The starting design was a 122-residue nanobody that sat against a largely helical surface of a glutaredoxin family protein from an unclassified Caballeronia. All structures and outcomes here are computer predictions, and none was measured.

Target sequence: MRADHAAHFVLYGRAWCHLCEDMRAELEPIAQRFGVAIEWIDIDDDPHLEARYNERVPVLMLDGVEVCEHRLDVDAVLAALASRRS

Starting nanobody: QVQLQESGGGLVQAGGSLRLSCAASGSVYNIYLAGWYRQAPGKEREFVATILKGGRTFYADSVKGRFTISRDNAKNTVYLQMNSLKPEDTAVYYCAVYDLPGGSYANIEEYWGQGTQVTVSS

Predicted complex (target, then binder):
């Protein structure tokens, strides 16, 4: 694992989405603890993203790999973060 | 505080096997996740495997099918069974644990061992 690449989360969601808000809120303290940024992407801003993710939101990615969707899977998140430790 | 001690390293011929142990002692409350990492000379430390409290496991692609991580919660010990060893597996192997006191992920405590040498000769 190269030390010059910083991990970051991408959270696909949409406005007025309680599950999206819940996942974001639950993820925040974990992301802060590990120093990992969270990029929020509203899928309604891009027709390709809307078509791909639609009813699947929220969808959480870590460096392009899907970690979980709909509700936060803390085990999967922590394992993904641990696998990127160097 | 938690202290980790790795053991089981050594010199082995290519194709051979070793079993590493990582014993946790001290104020061990809730080892949520434990893992193995390795560092070869002149290289950065890299991930090998993790195991969560519930038994879920994750492996680096380079070791899948050859290495198996396991844990014995009664002994607060984590194991790495290494089969079909290759010279490329030569490294110092470190264990790390993530302890979750009080149930808050904001307060995850990370502990590392001092490492055990694994040398695989061709």

Numbering is sequential along each chain, with no antibody scheme applied. The binder's Tyr32, Leu33, Tyr98, Tyr105 and Ile108 covered a hydrophobic patch formed by target Ile30, Phe34, Val74, Leu78 and Ala82. Binder Arg56 and Glu110 made salt bridges to target Asp73 and Arg85, respectively, while framework residues met the target's C-terminal end. Each design was made from the best one so far, called the template, and compared with it.

I108V shortened a CDR3 residue that lay against target Phe34 and Leu78 and made a backbone hydrogen bond to Arg33. The binder was predicted to underperform the template. No reliable pose emerged, but the smaller valine may have left the hydrophobic patch underfilled.

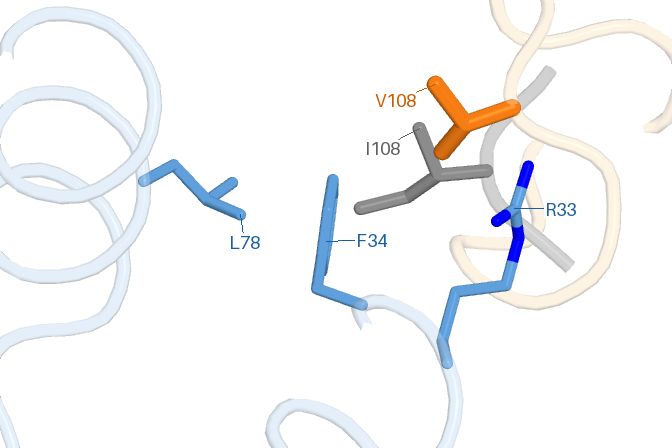
I108V is shown beside target Arg33, Phe34 and Leu78, with the old side chain gray, the new one orange and target residues blue. Dashes in these pictures mark polar contacts in a single prediction; only those that persist from model to model count as bonds in the text.

Y98L replaced a CDR3 tyrosine that touched target Phe34. Taken on its own, it appeared to favor binding in the model, and this design became the template. Leu98 kept that contact and also reached target Met1, suggesting that an aliphatic side chain suited the spot better than a bulky phenol.

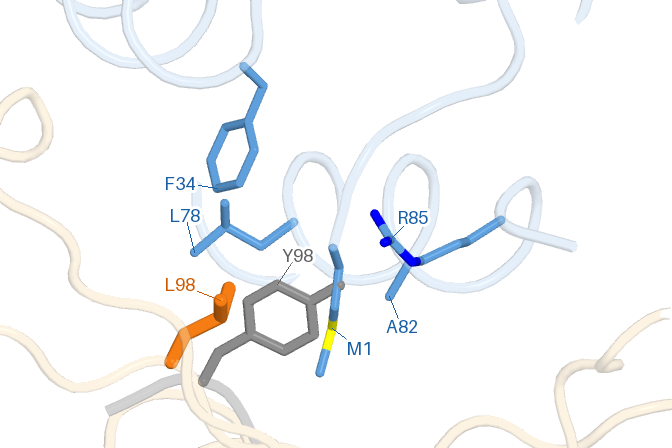
Y98L is shown with target Met1, Phe34, Leu78, Ala82 and Arg85.

T50L changed a CDR2 threonine that only grazed target Ala79 and Ala82. This form was predicted to grip the target about as tightly as the template and was not kept. Leu50 settled against target Ala79, while binder Tyr32 shifted its packing from target Val74 to Asp75, and binder Arg56 stopped resting on Asp75. The gains and losses may have cancelled.

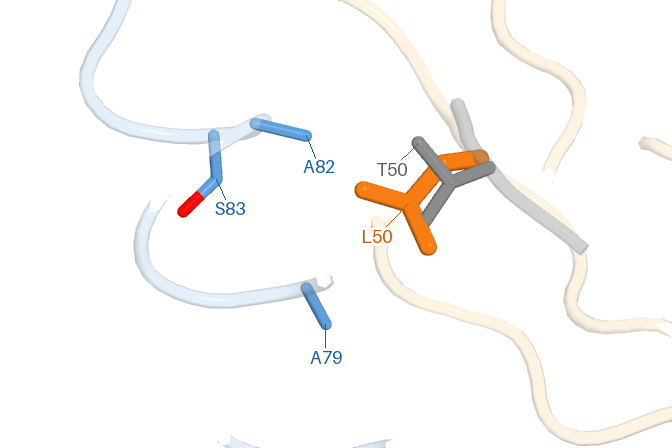
T50L is shown with target Ala79, Ala82 and Ser83.

A106R put arginine in place of a CDR3 alanine that brushed target Pro29 and Arg33. In the prediction, the variant seemed to bind far less strongly than the template. Arg106 leaned on Pro29, but binder Ile108 lost target Leu78, so the larger side chain may have displaced the loop.

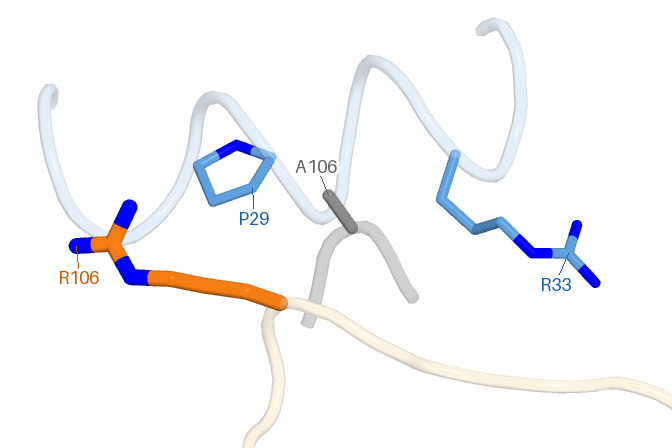
A106R is shown with target Pro29 and Arg33.

L33E introduced an acid in CDR1, where leucine had rested on target Leu78 and Ala82. The binder's computed performance fell far below the template's. It could not be placed with confidence, plausibly because burying a carboxylate against nonpolar side chains is costly.

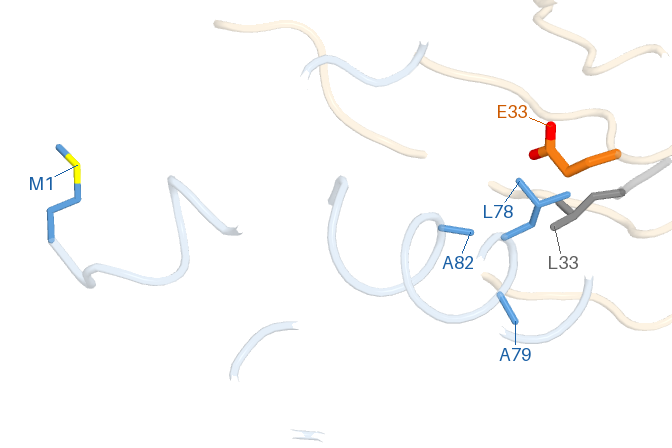
L33E is shown with target Met1, Leu78, Ala79 and Ala82.

I108R swapped the isoleucine against target Phe34 and Leu78 for a long, basic residue. By itself, the substitution appeared to disfavor predicted binding strongly. There was no dependable pose to inspect, though a positive charge probably suited neither the hydrophobic patch nor the nearby target Arg33.

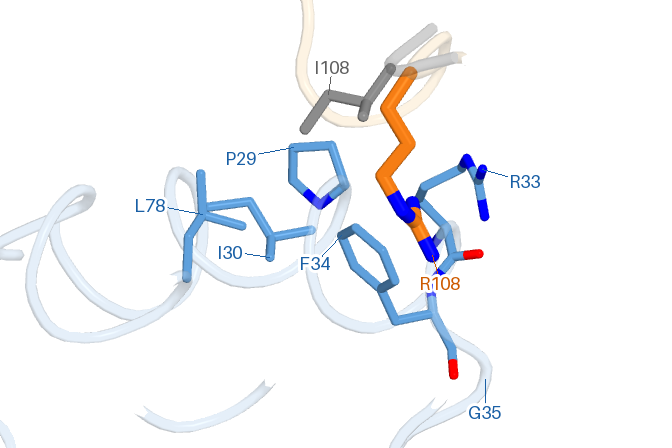
I108R is laid onto the template's pose, near target Ile30, Arg33, Phe34 and Leu78.

I108W placed a large aromatic ring at the same contact with target Phe34 and Leu78. This form was expected to grip less tightly than the template. Trp108 preserved the old contacts and added target Ile30, while binder Tyr32 lost target Val74. Accommodating the ring may have disturbed the fit elsewhere.

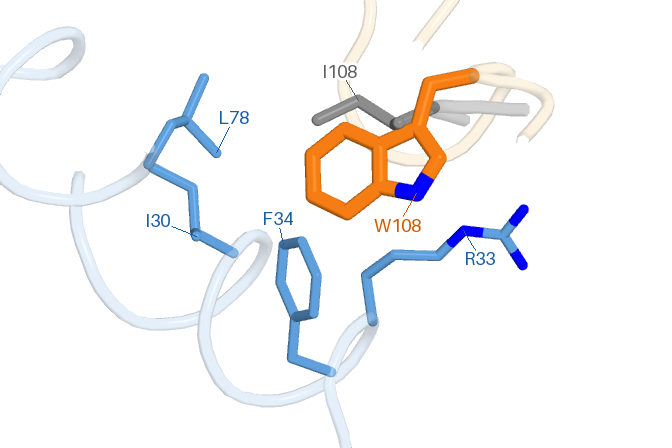
I108W is shown with target Ile30, Arg33, Phe34 and Leu78.

F58Y added a hydroxyl to the CDR2 ring lying on target Ala79. As modelled, the variant seemed to bind more strongly than the template, and F58Y was carried forward with Y98L. Tyr58 stayed on Ala79, and binder Glu110 gained packing against target Arg85. The hydroxyl had no evident partner, so the local contacts did not explain the gain.

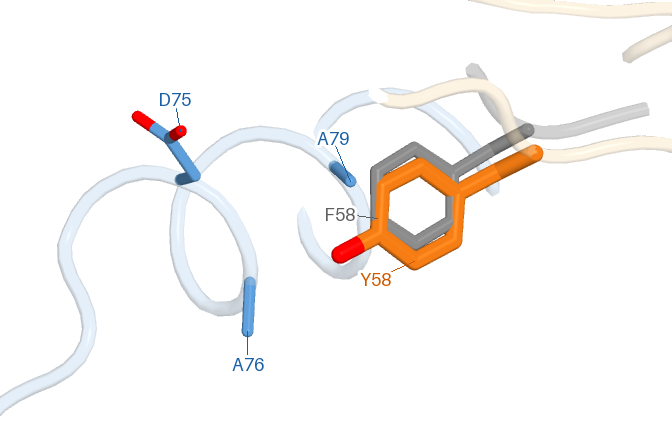
F58Y is shown with target Asp75, Ala76 and Ala79.

Y105V removed a CDR3 ring that spanned target Ile30 and Val74. The binder was predicted to do worse than the template. Val105 reached only Ile30, and packing was also lost between binder Tyr37 and Glu110 and target Arg85, and between binder Arg45 and target Ser86. The tyrosine's reach may have helped seat the whole nanobody.

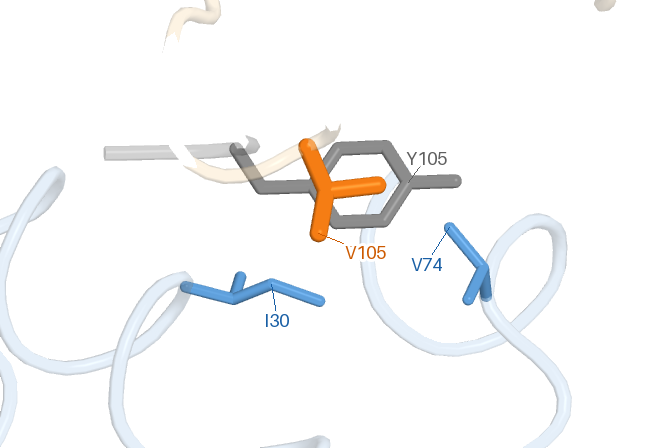
Y105V is shown with target Ile30 and Val74.

Y32W enlarged a CDR1 residue that contacted target Val74, Asp75 and Leu78 and hydrogen-bonded to Asp75. Taken alone, it appeared highly unfavorable to computed binding. Trp32 retained the hydrogen bond but lost Val74, and binder Arg56 and Glu110 lost their packing on target Asp75 and Arg85, respectively. The indole was probably too bulky for the site.

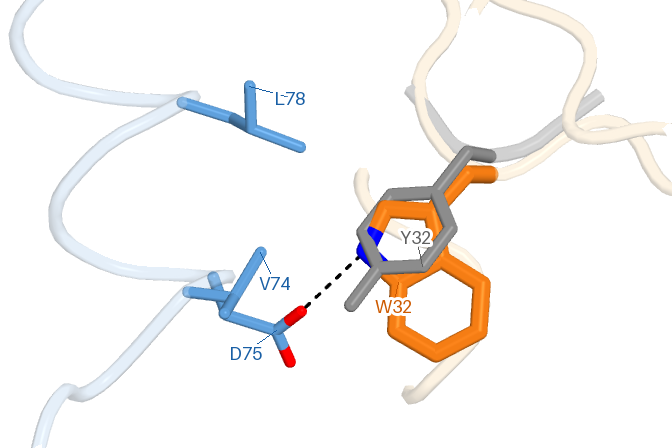
Y32W is shown with target Val74, Asp75 and Leu78.

R56Y replaced the CDR2 arginine that formed a salt bridge with target Asp73 and lay along Asp75. The predicted grip of this form was much looser than the template's. Its pose was uncertain, but a neutral tyrosine presumably could not replace the attraction to these acidic residues.

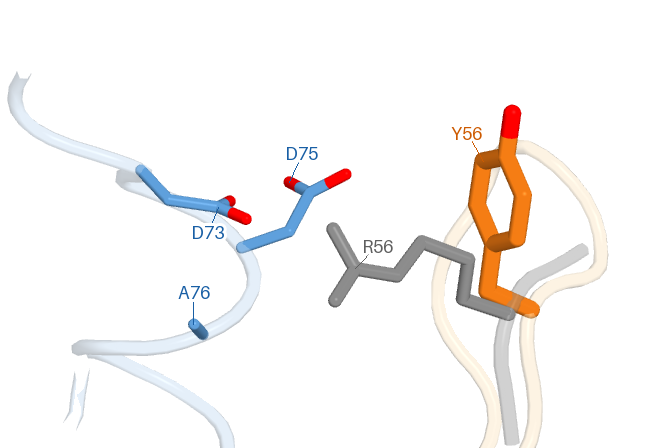
R56Y is shown with target Asp73, Asp75 and Ala76.

I108L exchanged the isoleucine on target Phe34 and Leu78 for its isomer. The variant was predicted to bind more strongly than the template, and I108L joined Y98L/F58Y. Leu108 touched the same residues and kept the backbone hydrogen bond to target Arg33. The contacts alone gave no explanation, though moving the branch point may have improved the fit at the same volume.

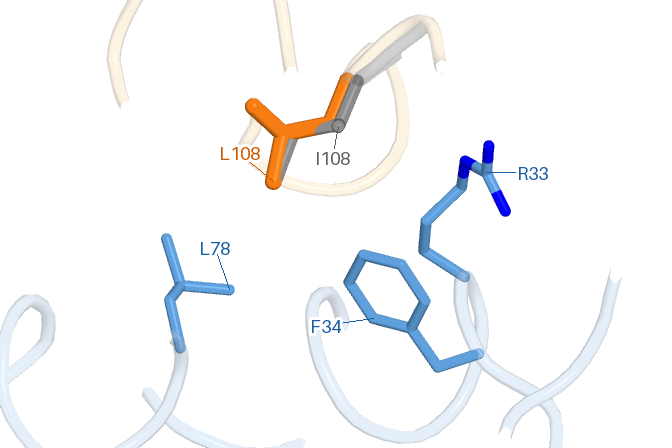
I108L is shown with target Arg33, Phe34 and Leu78.

A106L enlarged the CDR3 alanine, which by now rested on target Pro29. In the model, the binder underperformed the template by a wide margin. Leu106 touched target Pro29, Gln32 and Arg33, while binder Thr50 lost target Ala79. Since arginine had also fared badly here, bulk was a likelier cause than charge.

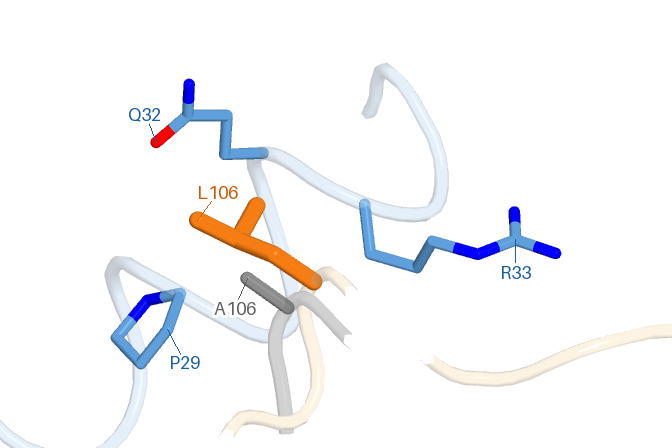
A106L is shown with target Pro29, Gln32 and Arg33.

Y105S put a small polar residue where tyrosine covered target Ile30 and Val74. On its own, it appeared to disfavor modelled binding heavily. No trustworthy pose was found. Serine offers even less nonpolar surface than valine, which may account for the larger setback.

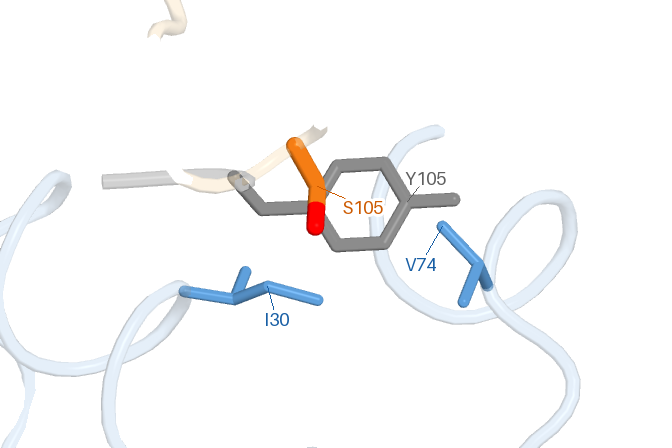
Y105S is shown with target Ile30 and Val74.

L108Q replaced the leucine against target Phe34 and Leu78 with an amide of similar size. This form was computed to hold the target far less tightly than the template. Its placement was unreliable, but the result suggested that the position needed hydrophobicity as well as a suitable size.

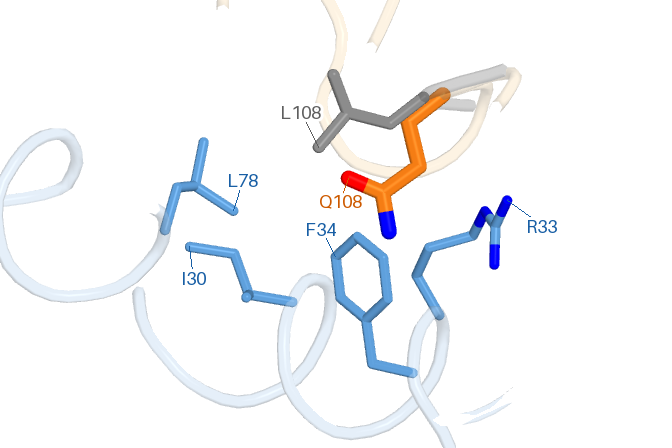
L108Q is laid onto the template's pose, near target Ile30, Arg33, Phe34 and Leu78.

G54S added a side chain to a CDR2 glycine that had no consistent contact with the target. The variant seemed, in prediction, to bind about as strongly as the template and was not kept. Ser54 hydrogen-bonded to target Asp75, perhaps gaining little more than it gave up in bonds to water.

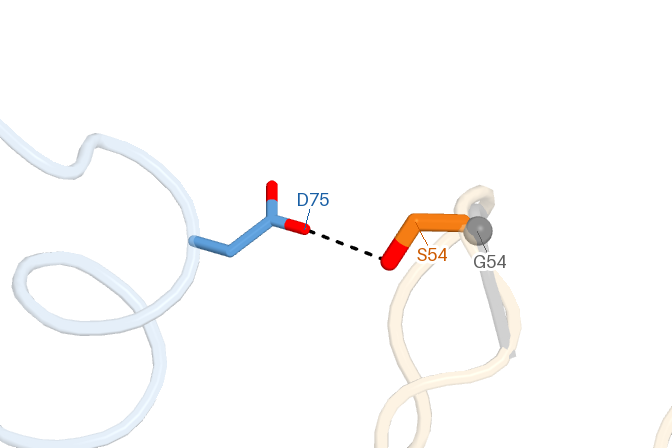
G54S is shown with target Asp75.

The best design overall was F58Y/Y98L/I108L. It was predicted to bind far better than the starting nanobody, and its interface was modelled with confidence.

Final sequence: QVQLQESGGGLVQAGGSLRLSCAASGSVYNIYLAGWYRQAPGKEREFVATILKGGRTYYADSVKGRFTISRDNAKNTVYLQMNSLKPEDTAVYYCAVLDLPGGSYANLEEYWGQGTQVTVSS

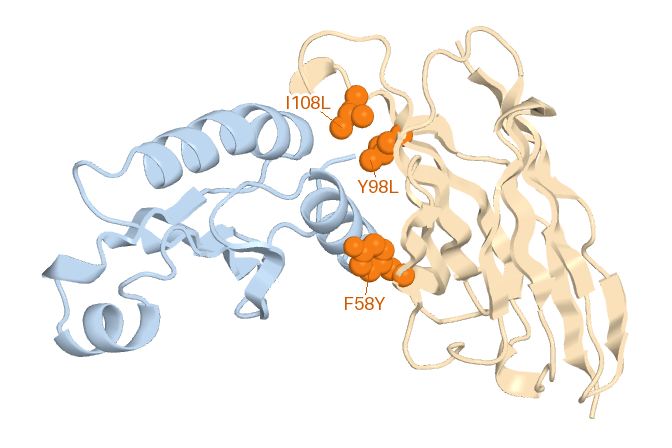
The final complex is shown with the target pale blue, the binder pale orange and the F58Y/Y98L/I108L side chains as orange spheres.

The predictions favored a binder that covered the target's hydrophobic patch with closely fitted side chains. On the binder, that meant leucine at 98 and 108 against target Phe34, Leu33 against target Leu78 and Ala82, and Tyr105 spanning target Ile30 and Val74. Binder position 108 was particularly selective, with leucine ahead of isoleucine and the smaller, larger, polar and charged alternatives all disfavored. Tyrosine was preferred to phenylalanine at binder 58, over target Ala79.

Around that core, the predictions favored keeping binder Arg56 against target Asp73 and Asp75, binder Tyr32 hydrogen-bonded to Asp75, and a small alanine at binder 106 beside target Pro29. The salt bridge from binder Glu110 to target Arg85 and the framework contacts were present in the final design but were never tested by substitution. The changes to avoid were polarity or charge on the hydrophobic patch, a shorter side chain at binder 105, loss of the positive charge at 56, and extra bulk at 32, 106 or 108, even where that bulk made new contacts.